Lab notes on a nanobody against a Nudix hydrolase domain

The target is a Nudix hydrolase domain-containing protein, and the sequence used here may be one domain of it: MSTAERPHSVSVAGVIVDDAGRALLIQRRDNGQWEPPGGVLEPAETIPDALQREVLEETGMKIALPATLTGVYKNMTGLIVSLVFRCEAVDGSPTTGEETYALRWATREEVTQLADEAYAVRVLDALDAASPPAVRAHDGVRLV
The binder is a nanobody of 112 residues, and it starts as: EVQLVESGGGLVQAGGSLRLSCVASGITISDATLAWYRQPPGNERDWVATIRPRSTDYADSVKGRFTVSRDNAKNTLYLQMNSLEPEDTATYYCWDQRRKIWGQGTLVTVSS

Computed backbone of the complex, before any changes:
Amino acid sequence: MSTAERPHSVSVAGVIVDDAGRALLIQRRDNGQWEPPGGVLEPAETIPDALQREVLEETGMKIALPATLTGVYKNMTGLIVSLVFRCEAVDGSPTTGEETYALRWATREEVTQLADEAYAVRVLDALDAASPPAVRAHDGVRLV
Amino acid sequence: EVQLVESGGGLVQAGGSLRLSCVASGITISDATLAWYRQPPGNERDWVATIRPRSTDYADSVKGRFTVSRDNAKNTLYLQMNSLEPEDTATYYCWDQRRKIWGQGTLVTVSS
């Protein structure tokens, strides 16, 4: 009798940083969470292609490639491994997508106020241009 | 051992108000991320509001009419619902985001 294993999902996210050192965050419509734009890596996509697609779909912006990987984050309860990149925009103006309520250029302090530690830390790592990239685990709210 | 228990639901006329309570046990709510969701009859559960240690967020459909708050002394989360509409009819659930725990729900019916 075969036992199905739950595979990990891989997501990519781009932290777009402006000249003032603020990060562009999206607010998800389904749960109100503030996070960097991103989503699931599809089987037929390269990582850079998925990053560009997700950022464009959720914010209307195109980013410069290659972007810099600043961290890898595992959600221990959701079985998701997230690859997070620091990005610069090259085209477009921020506009919401269908699954987002809002966009916000957030300062470092605002990031810690708007998001739980698990999501805030990846934005802060990107604002810090973390090198070597961070490797962290979390439970959806706090680092573990 | 963590429990969330909602109360305060009932029948109310359109334009009226209700306050829902969610009493937590097994956790301290002062630094928790807690949320209200609602499930209209025959529909999926929809997000209503979230309270975090230093922020609150609301779904567009309730913004300006609903207020989430917490009373740390009573370890209780509240949802104040004003200017109620028939579309607000639903079972309302309290949710602990970190532990992925739902309360049992409390039914709110808004009559026209």

Every structure and every outcome below is computed, not measured: a model predicts each interface and scores how binding should change. Residues are numbered sequentially along each chain, so the nanobody numbers do not follow an antibody scheme.

In the starting pose, the binder's first loop (CDR1) places Thr33 against the target's Asp116. In the second loop (CDR2), Arg52 forms a salt bridge with Asp116, Arg54 pairs with Glu109 and reaches the backbone of Thr112, Ser55 hydrogen-bonds to the backbone of Gln113, and Asp57 hydrogen-bonds to Gln27 and Trp34. In the third loop (CDR3), Gln97 meets Asp116 and Val141, while Arg98 forms a salt bridge with Asp139. Two framework residues complete the site: Trp47 lies against Asp30, Asn31, Gly32 and Tyr101, and Asp60 pairs with Arg29. The target thus offers acidic side chains, exposed backbone and a few aromatic surfaces.

Round 1 tries Ser55Asn in CDR2. Serine hydrogen-bonds to the backbone of the target's Gln113. Compared with the starting design, the change produces tighter predicted binding and becomes the best design so far. Asn55 now hydrogen-bonds to the backbone of Leu114 and rests against that residue, while the binder's Gln97 gains a bond to the backbone of Gly140. Asparagine's longer polar side chain probably helps it reach.

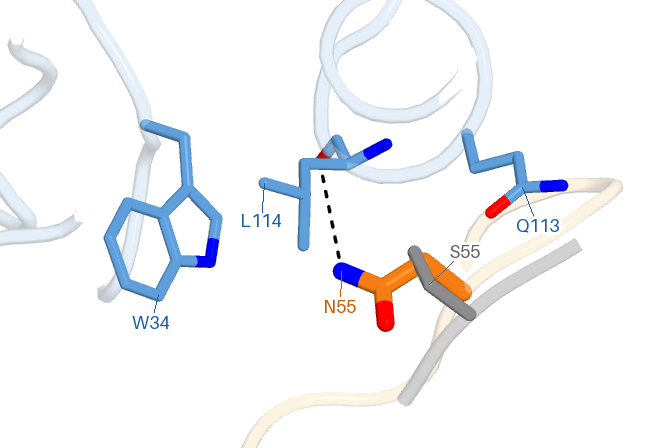
Close-up of Ser55Asn with target residues Trp34, Gln113 and Leu114; the old side chain is gray, the new one orange and the target blue. Dashes in these pictures mark polar contacts in a single prediction; the discussion ignores those that don't recur across predictions.

Round 2 makes two changes, Arg52Lys in CDR2 and Arg98Asn in CDR3. Arg52 holds Asp116 by a salt bridge, and Arg98 does the same with Asp139 while covering Val141. With both changes, the binder is predicted to grip the target far worse, so the best design so far stands. The model finds no placement it trusts, which leaves no new contacts to read. Asparagine carries no charge to pair with Asp139, a likely part of the loss, but the two changes cannot be separated.

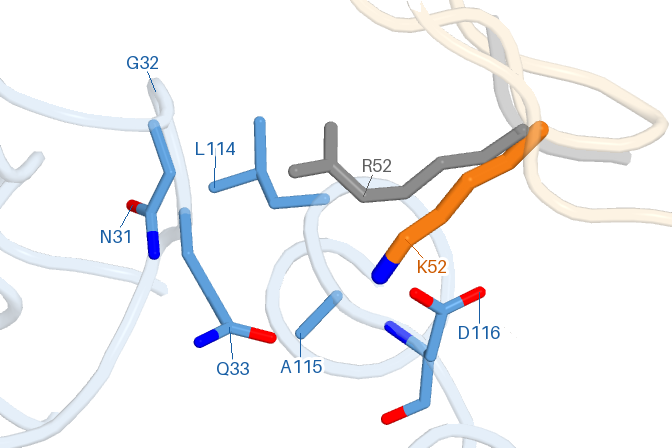
Close-up of Arg52Lys, laid onto the earlier design's pose, near target residues Gln33, Leu114 and Asp116.

Round 3 tries Arg54Gly in CDR2. The arginine hydrogen-bonds to Thr112, both side chain and backbone, and lies along Gln113. In our computational screen, the change is predicted to weaken binding greatly, and it is not kept. Gly54 only brushes Gln113, and neighboring Asn55 loses its bond to the backbone of Leu114. Glycine has no side chain to replace the lost contacts, which probably explains the drop.

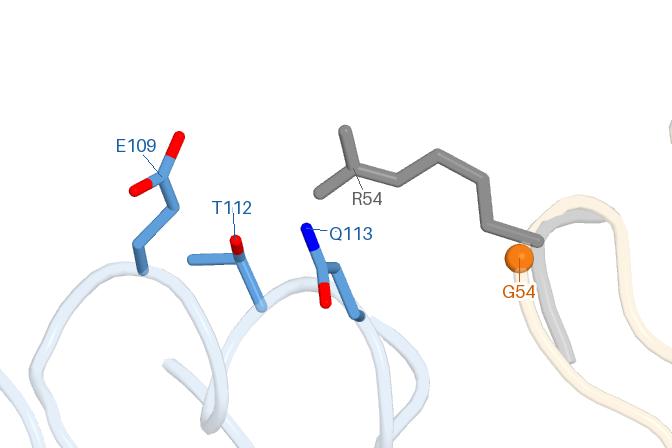
Close-up of Arg54Gly with target residues Glu109, Thr112 and Gln113.

Round 4 tries Asp57Leu, also in CDR2, where the aspartate hydrogen-bonds to Gln27 and Trp34. The predicted outcome is a large loss of binding to the target, and the best design so far is unchanged. The interface is no longer placed with confidence. Leucine's nonpolar side chain cannot make those hydrogen bonds, a plausible cause.

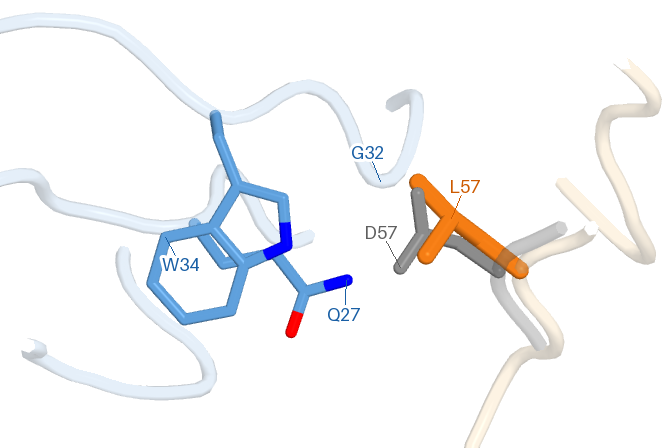
Close-up of Asp57Leu with target residues Gln27, Gly32 and Trp34.

Round 5 tries Lys100Arg in CDR3. The lysine lies against the target's Thr77. Lys100Arg — predicted call: better. It joins Ser55Asn in the best design so far. Arg100 covers Gly78 as well as Thr77, and the backbone of the binder's Arg98 gains a hydrogen bond to Thr77. The charge is the same, so arginine's larger side chain may be what adds contact.

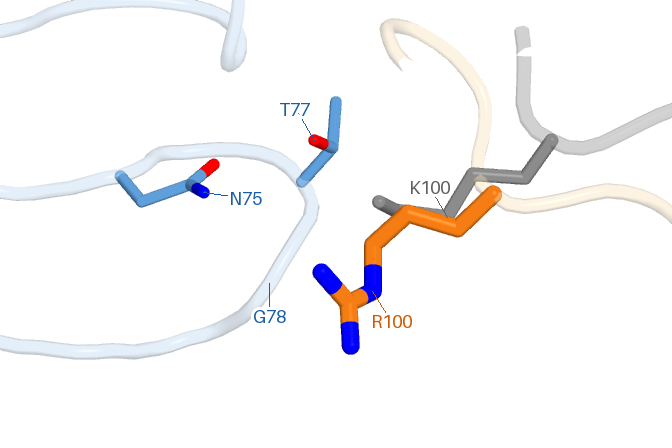
Close-up of Lys100Arg with target residues Asn75, Thr77 and Gly78.

Round 6 pairs Asp57Glu in CDR2 with Arg100Lys in CDR3, the second undoing the previous round. In the current pose Asp57 makes only light contact with Gln27, Gly32 and Trp34, and Arg100 covers Thr77 and Gly78. Compared with the best design so far, the pair produces much looser predicted binding and is dropped. Glu57 does hydrogen-bond to Gln27 and Trp34, and the backbone of Asp31 bonds to Arg142. But Lys100 now just grazes its neighbors, Arg98 loses its backbone bond to Thr77, and its positive charge sits close to that of Arg142. The weaker CDR3 contacts may outweigh the gains, though the pair hides each change's share.

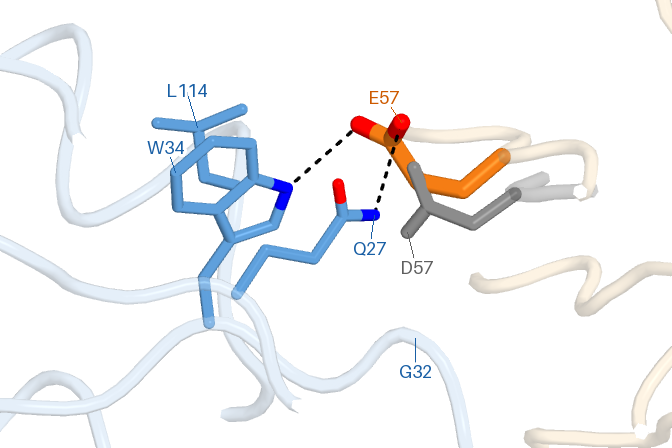
Close-up of Asp57Glu with target residues Gln27, Gly32, Trp34 and Leu114.

Round 7 combines Arg52Lys with Ala59Thr, both in CDR2. Arg52 holds its salt bridge with Asp116, and Ala59 lightly touches Tyr101. With these changes, the binder is predicted to grip the target far worse, and the best design so far stays. Lys52 hydrogen-bonds to Gln33 and to the backbone of Leu114 and still lies against Asp116, but the salt bridge is gone. Thr59 bonds to Tyr101 and covers it. Losing the charge pairing may matter more than the added bonds, but which change does the harm is unresolved.

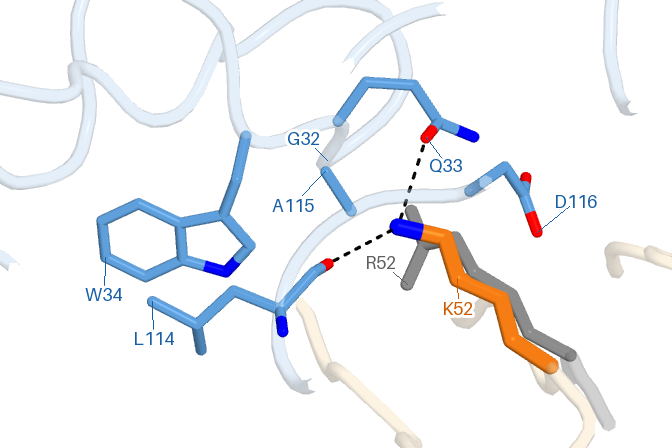
Close-up of Arg52Lys with target residues Gln33, Trp34, Leu114 and Asp116.

Round 8 combines Thr33Leu in CDR1 with Ala59Asp in CDR2. Thr33 hydrogen-bonds to Asp116, and Ala59 has slight contact with Tyr101. In our computational screen, the pair is predicted to weaken binding greatly, and it goes no further. Neither new residue has a trustworthy placement. Leucine cannot hydrogen-bond to Asp116 through its side chain, which may contribute, but Ala59Asp could be equally to blame.

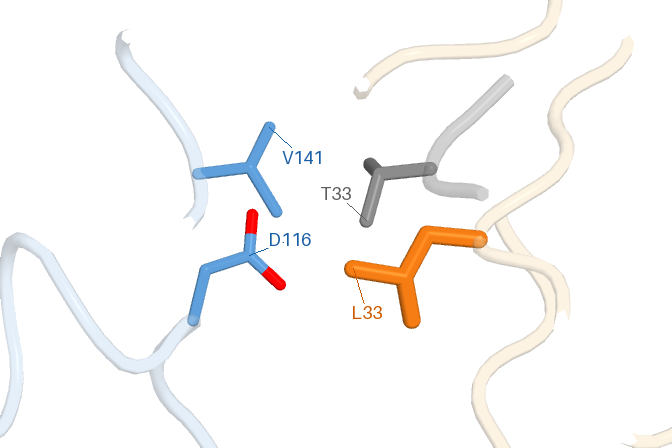
Close-up of Thr33Leu with target residues Asp116 and Val141.

Round 9 tries Ala59Ile alone, at the same light contact with Tyr101. The predicted outcome is no real change in binding to the target, and the best design so far keeps its alanine. Ile59 lies more fully against Tyr101, yet this extra nonpolar contact seems to add little.

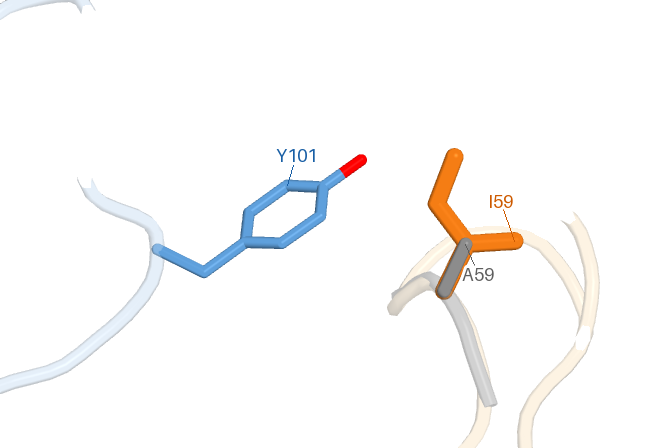
Close-up of Ala59Ile with target residue Tyr101.

Round 10 makes two changes, Ala32Glu in CDR1 and Arg54Gln in CDR2. Ala32 has no steady contact with the target, and Arg54 by now makes only light contact with Thr112 and Gln113. Ala32Glu with Arg54Gln — predicted call: better. Both enter the best design so far. Gln54 lies against Gln113 and hydrogen-bonds to the backbone of Ala115, and Asn55 bonds to the backbone of Gln113, while Trp47 gives up its contact with Asp30. Glu32 still touches nothing steadily. The new contacts suggest that the neutral, polar glutamine helps, but the two changes are not tested apart.

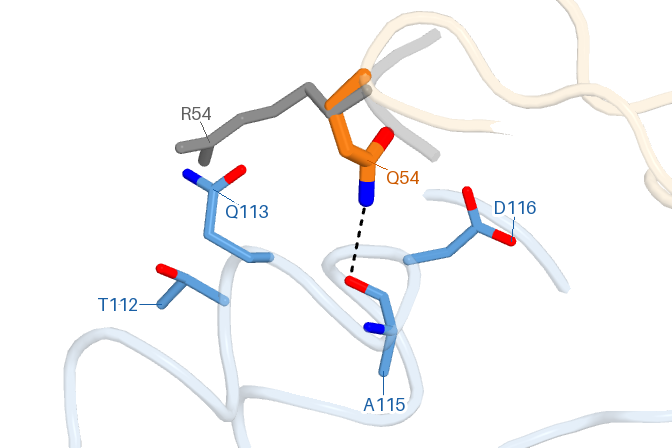
Close-up of Arg54Gln with target residues Thr112, Gln113, Ala115 and Asp116.

Round 11 tries Arg100Lys alone in CDR3, where the arginine covers Thr77 and Gly78. Compared with the best design so far, it produces looser predicted binding, so Arg100 stays. Lys100 touches the same two residues, so the contacts do not explain the loss, though it mirrors the gain from the reverse change.

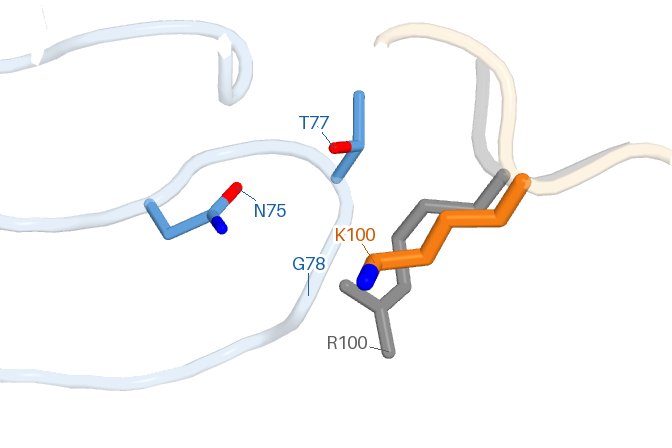
Close-up of Arg100Lys with target residues Asn75, Thr77 and Gly78.

Round 12 tries Asp57Glu alone in CDR2, where the aspartate lightly touches Gln27, Gly32 and Trp34. With this change, the binder is predicted to grip the target about the same, and Asp57 remains. Glu57 hydrogen-bonds to Trp34. The acidic group is kept, which probably explains why little shifts.

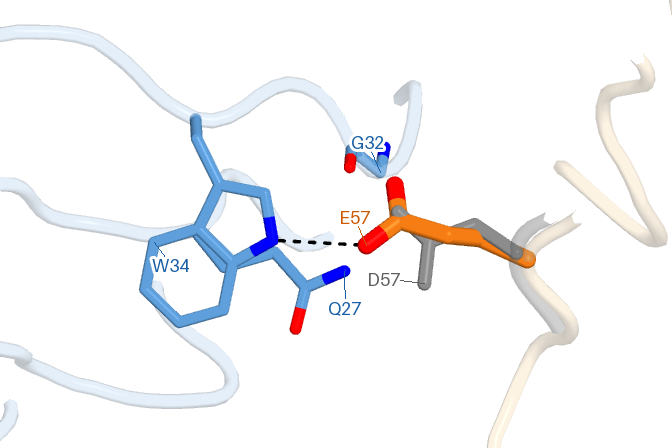
Close-up of Asp57Glu with target residues Gln27, Gly32 and Trp34.

Round 13 combines Arg52Pro and Asn55His in CDR2. Arg52 forms the salt bridge with Asp116, and Asn55 bonds to the backbone of Gln113. In our computational screen, the pair is predicted to weaken binding greatly, and it is set aside. No reliable pose emerges. Proline has no charge to offer Asp116, a likely factor, but the part played by histidine is unknown.

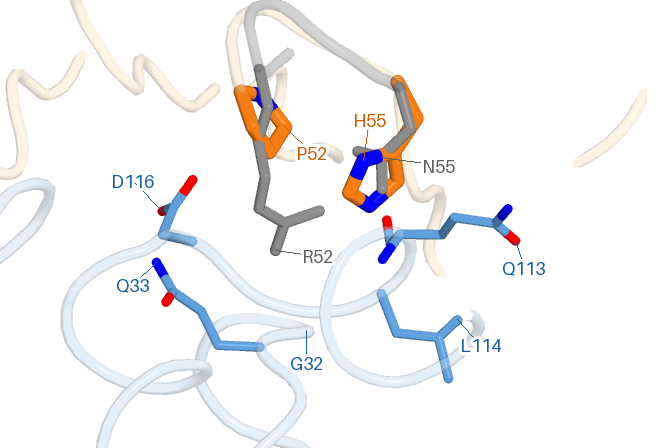
Close-up of Arg52Pro and Asn55His with target residues Gln33, Gln113, Leu114 and Asp116.

Round 14 tries Gln54Glu in CDR2, where the glutamine lies against Gln113 and bonds to the backbone of Ala115. The predicted outcome is a loss of binding to the target, and Gln54 is retained. Glu54 makes only slight contact with Thr112. Its negative charge may sit poorly near the target's acidic Asp116.

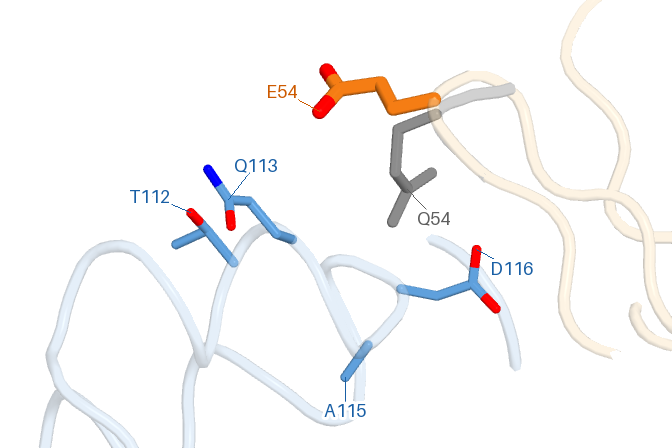
Close-up of Gln54Glu with target residues Thr112, Gln113, Ala115 and Asp116.

Round 15 tries Gln97Tyr in CDR3. The glutamine hydrogen-bonds to Asp116 and to the backbone of Gly140, and lies against Val141. Gln97Tyr — predicted call: far worse. The best design so far is unchanged. Tyr97 turns to the backbone of Asn31 and to Gln33, Arg52 gains a bond to Gln33, and Asp60 loses its contact with Tyr101. The bulky aromatic ring probably cannot fill glutamine's place.

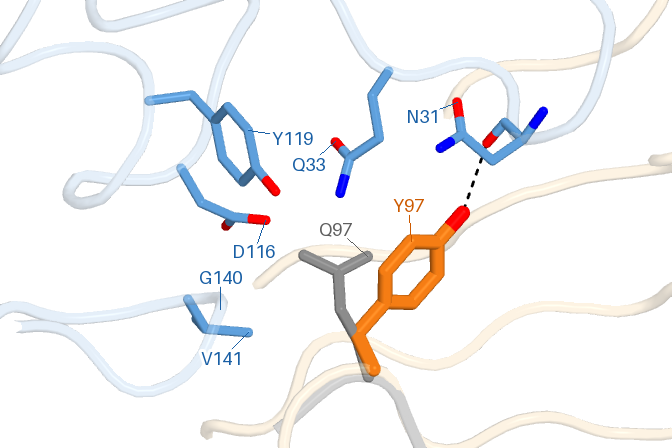
Close-up of Gln97Tyr with target residues Asn31, Gln33, Asp116, Gly140 and Val141.

Round 16 tries Asp31Glu in CDR1, where the aspartate has slight contact with Arg142. Compared with the best design so far, it produces equivalent predicted binding, and Asp31 stays. Glu31 has no steady contact. So little was at stake here that the result is unsurprising.

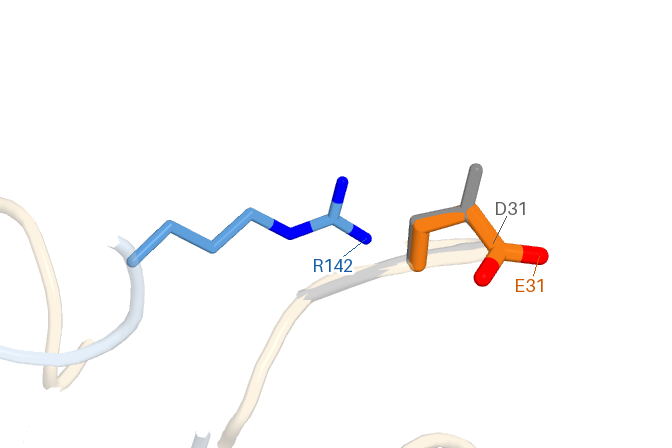
Close-up of Asp31Glu with target residue Arg142.

The overall best is therefore the design from round 10, carrying Ser55Asn, Lys100Arg, Ala32Glu and Arg54Gln. It is predicted to bind far better than the start, with a confidently modelled interface: EVQLVESGGGLVQAGGSLRLSCVASGITISDETLAWYRQPPGNERDWVATIRPQNTDYADSVKGRFTVSRDNAKNTLYLQMNSLEPEDTATYYCWDQRRRIWGQGTLVTVSS

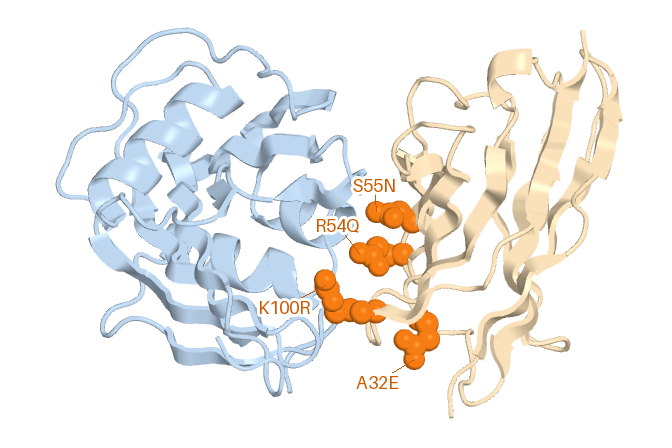
The whole final complex, target pale blue and binder pale orange, with the side chains that differ from the start as orange spheres.

What does this target want from a binder? The predictions favor polar CDR2 side chains that reach the backbone of target residues 113 to 115: asparagine at 55, and glutamine at 54 rather than glycine or glutamate, though glutamine arrived together with Ala32Glu. Position 57 favors an acidic residue, aspartate or glutamate, over leucine. In CDR3, glutamine at 97 is favored over tyrosine, and arginine at 100 over lysine.

The target's Asp116 and Asp139 appear to call for positive charge, from Arg52 and Arg98. Lysine and proline at 52 and asparagine at 98 all fell in pairs, so that advice is less certain, as is keeping Thr33 beside Asp116. Positions 31 and 59 look more forgiving: glutamate at 31 and isoleucine at 59 change little, while threonine and aspartate at 59 were tried only in losing pairs. Trp47 and Asp60 were never varied, but their contacts around Tyr101 suggest leaving them alone. Above all, avoid trading a polar or charged contact for a nonpolar or bulky side chain.